The starting design is a nanobody modelled against an HTH LytTR-type domain-containing protein from Capnocytophaga.

Target sequence: MYVEAILNPNYVLMTQEGTYLVEYLIGEVVFTTSISRAMIFTDLHVAHRFKTLLYERFRIKVSVNTYIY

Starting nanobody: QVQLQESGGGLVQAGGSLRLSCAASGRTFSEYPMGWFRQAPGKEREFVATVARLVNFPVYADFVKGRFTLSRDNAKNMVYLQMNSLKPEDTAVYYCGAKKGDLITTRISAYSYWGQGTQVTVSS

Residues are numbered sequentially along each chain, not by an antibody scheme. The nanobody's CDR3 runs alongside a target strand, pairing backbones with target Val29 and Phe31, while CDR2 rests on a neighbouring patch that includes target Thr19 and Ile60.

Every structure and binding outcome here is computed rather than measured. Each candidate is made from, and compared with, the best design so far, called the template. Mutations are always in the binder.

## Candidate 1

Problem: Is the Thr106Asn, Arg107Asp variant predicted to lose affinity for the target?

Solution: Yes, a great deal. In the template's CDR3, Thr106 hydrogen-bonds to the backbone of target Val29, and Arg107 forms salt bridges with target Glu23 and Glu28. The variant finds no reliable placement. Aspartate would plausibly repel those glutamates, though the two mutations cannot be judged separately.

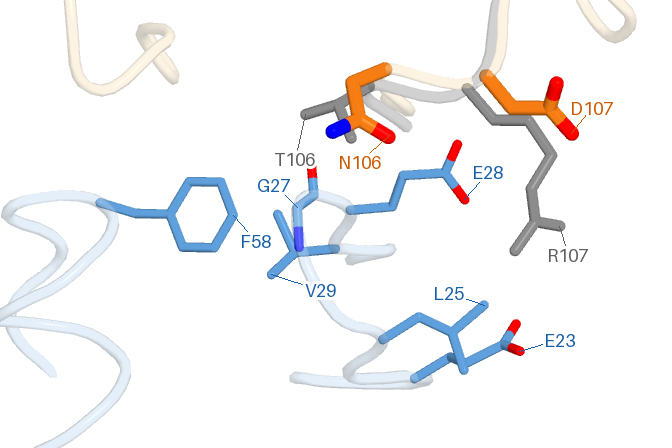
Thr106Asn and Arg107Asp laid onto the template's pose near target Glu23, Glu28 and Val29, with old side chains gray, new ones orange and target residues blue. In every panel, a dashed line is a polar contact in that particular model; the text goes by what most predictions agree on, which may be fewer bonds.

## Candidate 2

Problem: Before I order Leu103Ile, does the model say it hurts binding?

Solution: Yes, predicted binding suffers. Leu103, in CDR3, lies against target Val30, Thr32 and Arg37, and with isoleucine the docking becomes uncertain. Isoleucine is similarly hydrophobic but branches nearer the backbone; the contacts do not show why that matters in this template.

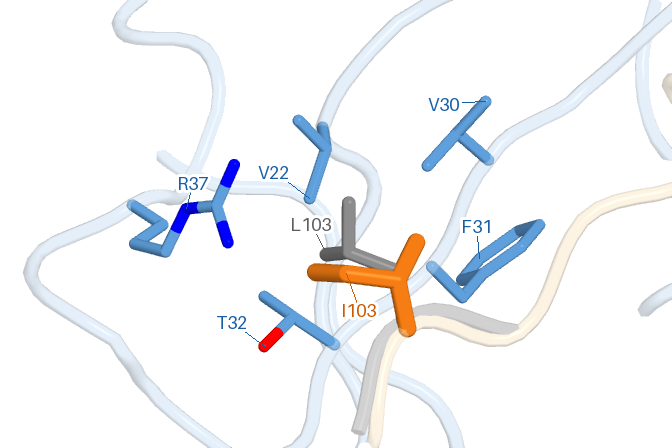
Leu103Ile with target Val30, Thr32 and Arg37.

## Candidate 3

Problem: Does Val59Ala reduce the binder's computed affinity?

Solution: Yes, it reduces it sharply. Val59, in CDR2, touches target Ile60, whereas the alanine variant has no dependable binding position. A lone methyl group is probably too short to maintain this hydrophobic contact.

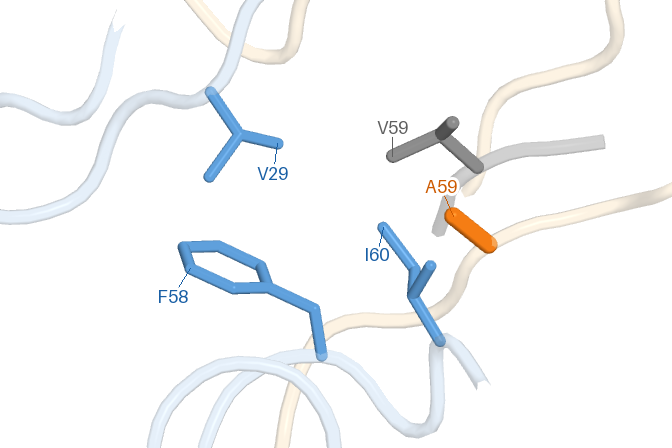
Val59Ala with target Val29, Phe58 and Ile60.

## Candidate 4

Problem: How does Asn56Tyr with Leu103Arg change predicted binding?

Solution: It erodes it severely. Asn56, in CDR2, only grazes target Glu17, while Leu103 sits against target Val30, Thr32 and Arg37. The variant yields no convincing complex. A new positive charge beside target Arg37 may be unwelcome, but the bulky tyrosine could also be responsible.

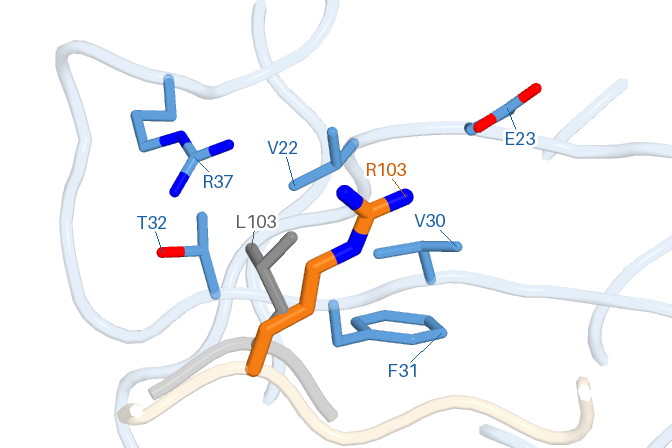
Leu103Arg laid onto the template's pose near target Val30, Thr32 and Arg37.

## Candidate 5

Problem: How does the Leu103Ile, Arg107Tyr variant compare with the template in expected affinity?

Solution: It falls far short. The model cannot place it with confidence, so neither the packing at binder position 103 nor any contact at 107 can be traced. Leu103Ile alone costs less, which suggests an added penalty from tyrosine, a side chain with no positive charge for target Glu23 and Glu28.

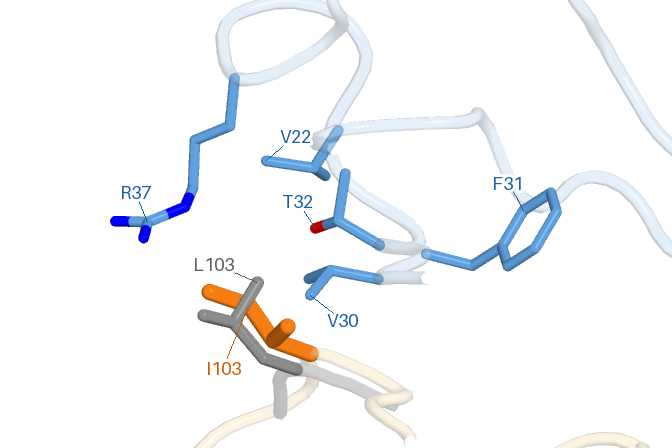
Leu103Ile with target Val30, Thr32 and Arg37.

## Candidate 6

Problem: Could you check whether Arg107Trp gives the target a stronger predicted partner?

Solution: No, a much weaker one. Arg107 both rests against target Glu28 and pairs with its charge and that of target Glu23; with tryptophan, no clear binding arrangement emerges. This mutation isolates the position and suggests that a large surface cannot replace the salt bridges.

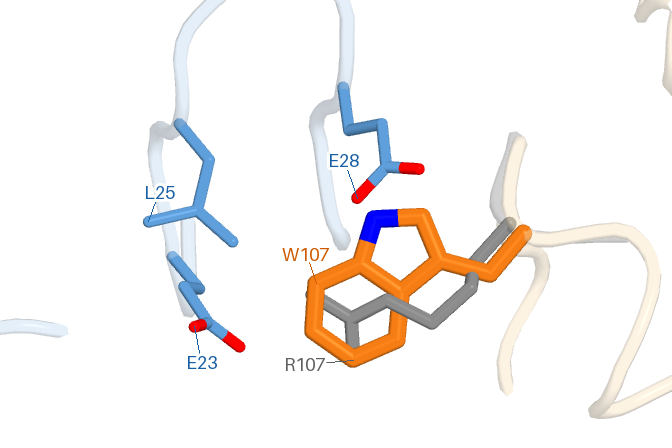
Arg107Trp laid onto the template's pose near target Glu23, Leu25 and Glu28.

## Candidate 7

Problem: Does the Phe57Asp variant lose affinity in the model?

Solution: Yes, the predicted loss is large. The CDR2 ring of Phe57 nestles among target Thr15, Glu17, Thr19, Phe31 and Ile60, and the aspartate variant does not dock reliably. The likely reason is that it removes a broad nonpolar surface and brings a negative charge near target Glu17.

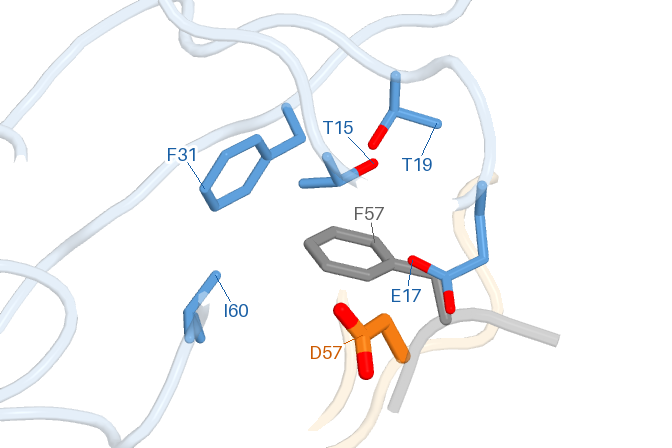
Phe57Asp with target Thr15, Glu17, Thr19, Phe31 and Ile60.

## Candidate 8

Problem: Before I order Ile104Lys, is it expected to hurt binding?

Solution: Yes, predicted binding suffers badly. Ile104, in CDR3, pairs its backbone with target Phe31 and leans on the same residue. The lysine variant has no trustworthy placement. Since lysine could make the same backbone bond, the trouble probably lies in putting a flexible, charged side chain on a hydrophobic spot.

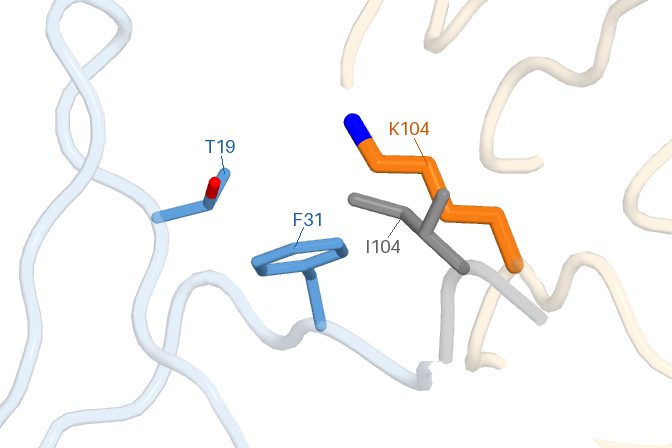
Ile104Lys with target Thr19 and Phe31.

## Candidate 9

Problem: Does Pro33Asn reduce the binder's predicted affinity?

Solution: No, it raises it, and this candidate becomes the template. Neither proline nor asparagine at this CDR1 position keeps in contact with the target, so contacts do not explain the gain. Removing proline's backbone restraint might help the binding loops settle.

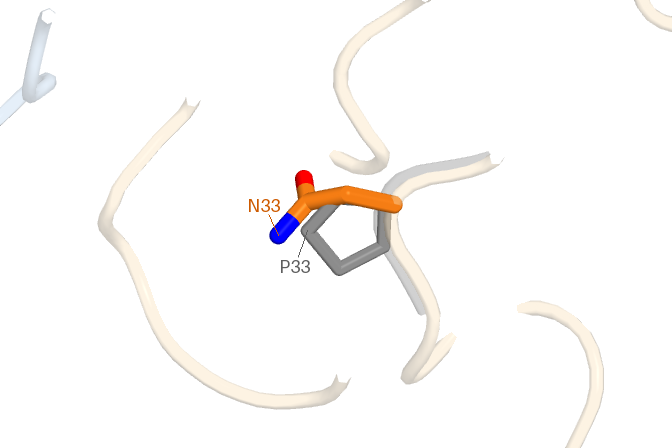
Pro33Asn, with no target residue close enough to draw.

## Candidate 10

Problem: Briefly, how does Asp102Leu with Arg107Gly change computed binding?

Solution: It erodes it greatly. In the template, CDR3's Asp102 hydrogen-bonds to target Thr32 and forms a salt bridge with target Arg37, while Arg107 holds target Glu23 and Glu28. The variant's position is unresolved. Removing charge pairs at both ends of this CDR3 stretch is a plausible cause, although each mutation's share is unknown.

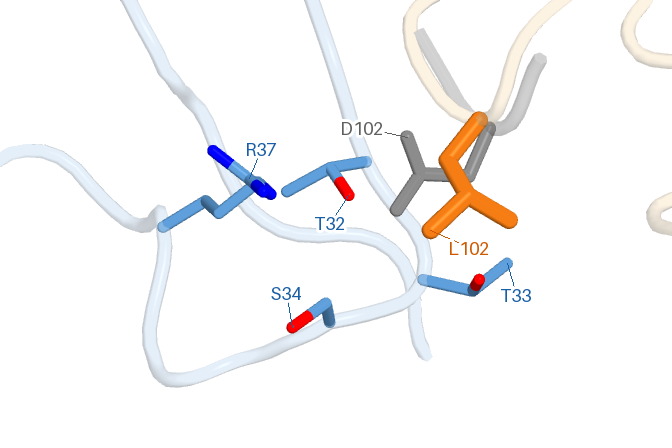
Asp102Leu with target Thr32, Thr33, Ser34 and Arg37.

## Candidate 11

Problem: How does the Leu54Asp, Pro58Thr variant compare with the template in modelled affinity?

Solution: It outperforms it, and both CDR2 mutations join the template. Binder position 54 just brushes target Thr33 before and after, and binder position 58 makes no lasting contact either way. The gains lie elsewhere: Val59 now reaches target Phe58, while Asp102 adds a backbone hydrogen bond to target Thr32 and Ile104 settles against that residue. This suggests better-seated loops, but neither mutation can take the credit alone.

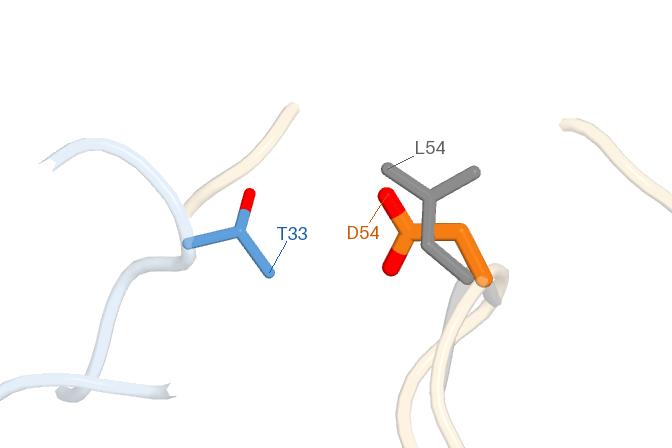
Leu54Asp with target Thr33.

## Candidate 12

Problem: Could you check whether Asp54Ser with Lys100Leu makes a stronger predicted partner?

Solution: No, a roughly equivalent one, so the template stays. Serine skims target Thr33 as aspartate does, and CDR3 position 100 has no persistent contact with either side chain. Binder Asp102 loses its salt bridge to target Arg37 and its backbone bond to target Thr32, but gains packing on Thr32 and hydrogen bonds to target Thr33. These changes may offset each other.

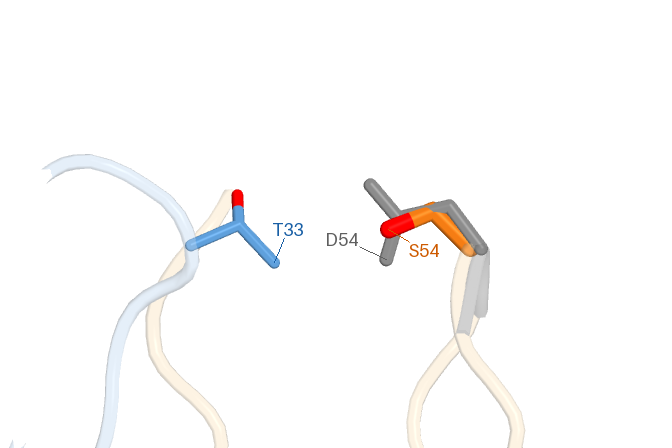
Asp54Ser with target Thr33.

## Candidate 13

Problem: Is the Leu103Glu, Ser109Glu variant predicted to lose affinity?

Solution: No, predicted affinity is about preserved, and the template is kept. Glu103 retains leucine's packing on target Val30 and Arg37 and adds a salt bridge to the arginine. However, Glu109 puts a like charge near target Glu28, where CDR3's Ser109 has no regular contact, and binder Ile104 leaves target Thr32. A gain may be cancelling these costs, but the pair cannot establish that.

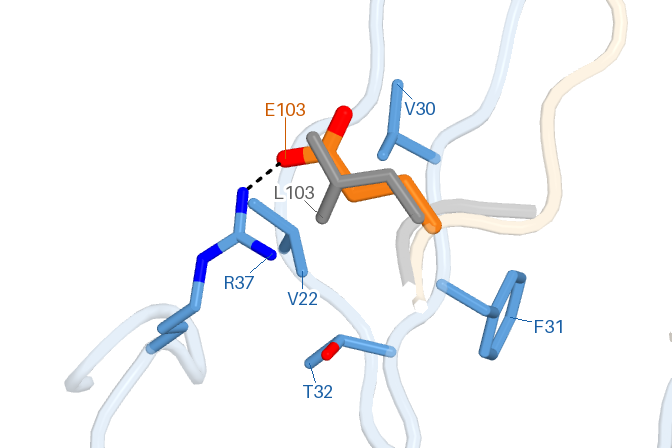
Leu103Glu with target Val30, Thr32 and Arg37.

## Candidate 14

Problem: Before I order Asp54Ser alone, does the model say it hurts binding?

Solution: No, it is essentially neutral in the prediction and is not carried forward. Both side chains make only glancing contact with target Thr33. The earlier improvement therefore seems not to depend on a negative charge at binder position 54.

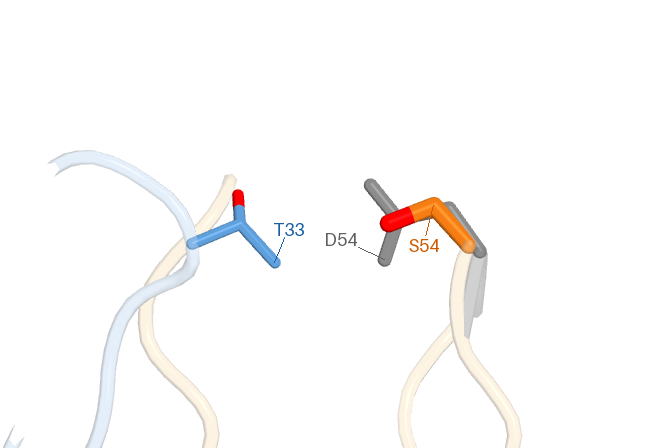
Asp54Ser with target Thr33.

## Candidate 15

Problem: Does Lys100Leu alone reduce computed affinity?

Solution: No, it leaves it about as is, and the template keeps its lysine. Neither residue engages the target consistently, which probably explains why trading charge for hydrophobicity matters so little here.

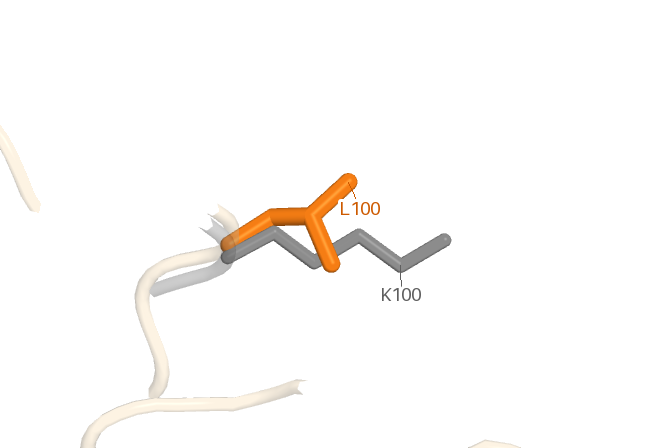
Lys100Leu, with no target residue close enough to draw.

## Candidate 16

Problem: How does Asp102Phe change predicted binding?

Solution: It erodes it, so the template stands. Phenylalanine keeps the backbone hydrogen bond to target Thr32 but loses the side-chain bond to that residue and the salt bridge with target Arg37. Binder Ile104 also slips off Thr32. Candidate 12 tolerates losing the salt bridge while gaining other bonds, so the cost here may come from a bulky ring that offers no polar replacement.

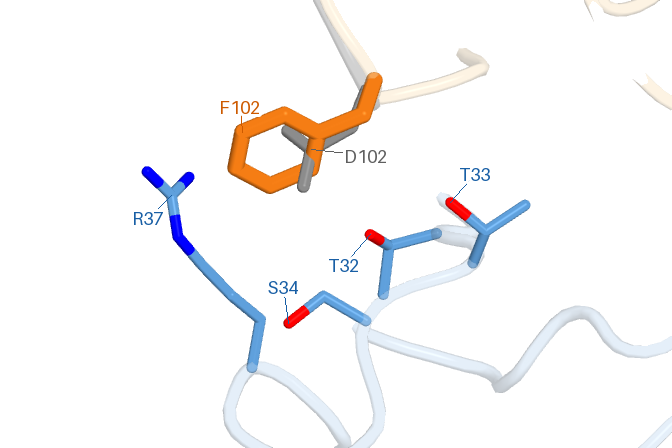
Asp102Phe with target Thr32, Thr33, Ser34 and Arg37.

## Candidate 17

Problem: How does Leu103Ile, made on the current template, compare with it in expected affinity?

Solution: It matches it closely and is not adopted. Leucine's packing on target Val30 and Arg37 gives way to light touches on target Val22, Val30, Phe31, Thr32 and Arg37. Binder Asp102 trades a hydrogen bond to target Thr32 for backbone pairing with target Thr33. The same mutation is harmful in candidate 2, so its effect apparently depends on the rest of the binder.

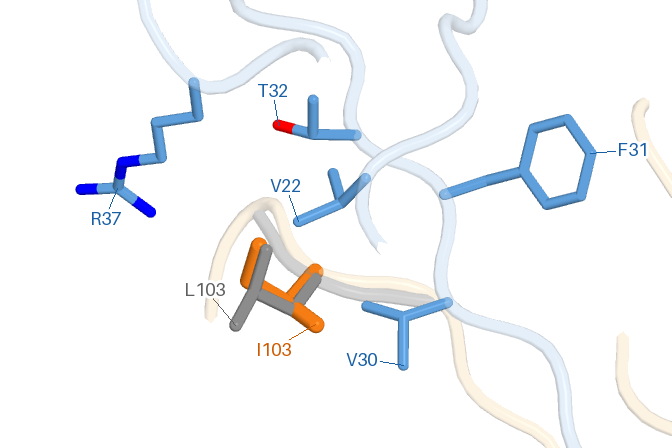
Leu103Ile with target Val22, Val30, Phe31, Thr32 and Arg37.

## The resulting design

The best design is candidate 11, carrying Pro33Asn, Leu54Asp and Pro58Thr. Its predicted binding is far better than that of the start, though the modelled interface is only moderately confident.

Final sequence: QVQLQESGGGLVQAGGSLRLSCAASGRTFSEYNMGWFRQAPGKEREFVATVARDVNFTVYADFVKGRFTLSRDNAKNMVYLQMNSLKPEDTAVYYCGAKKGDLITTRISAYSYWGQGTQVTVSS

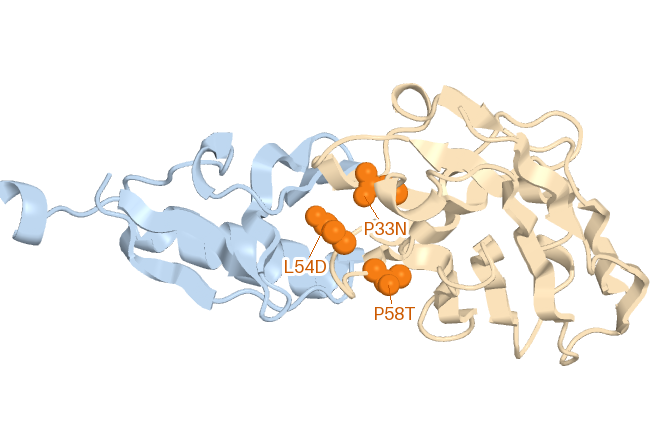
The final complex, with the target pale blue, the binder pale orange and side chains that differ from the start as orange spheres.

## What this target wants

The predictions favor a CDR3 that pairs with the target strand, binder Ile104 opposite target Phe31 and binder Thr106 opposite target Val29, with binder Thr105 resting on target Val30. Complementary charges flank this stretch: binder Arg107 for target Glu23 and Glu28, and a small polar, acidic side chain at binder 102 for target Thr32 and Arg37.

They also favor hydrophobic side chains at binder 104, at 57, where phenylalanine covers the patch around target Phe31 and Ile60, and at 59, where valine meets target Phe58 and Ile60. Binder 103 is more adaptable, with leucine, isoleucine or, alongside Ser109Glu, glutamate all comparable in the improved template.

The models argue against replacing Arg107 with uncharged or acidic residues, putting aspartate at 57 or lysine at 104, shrinking Val59, or placing phenylalanine at 102. The predicted gains come from CDR1 and CDR2 positions with little or no target contact. Both steps remove a proline, which hints that the shape of the loops matters as well as the residues they present.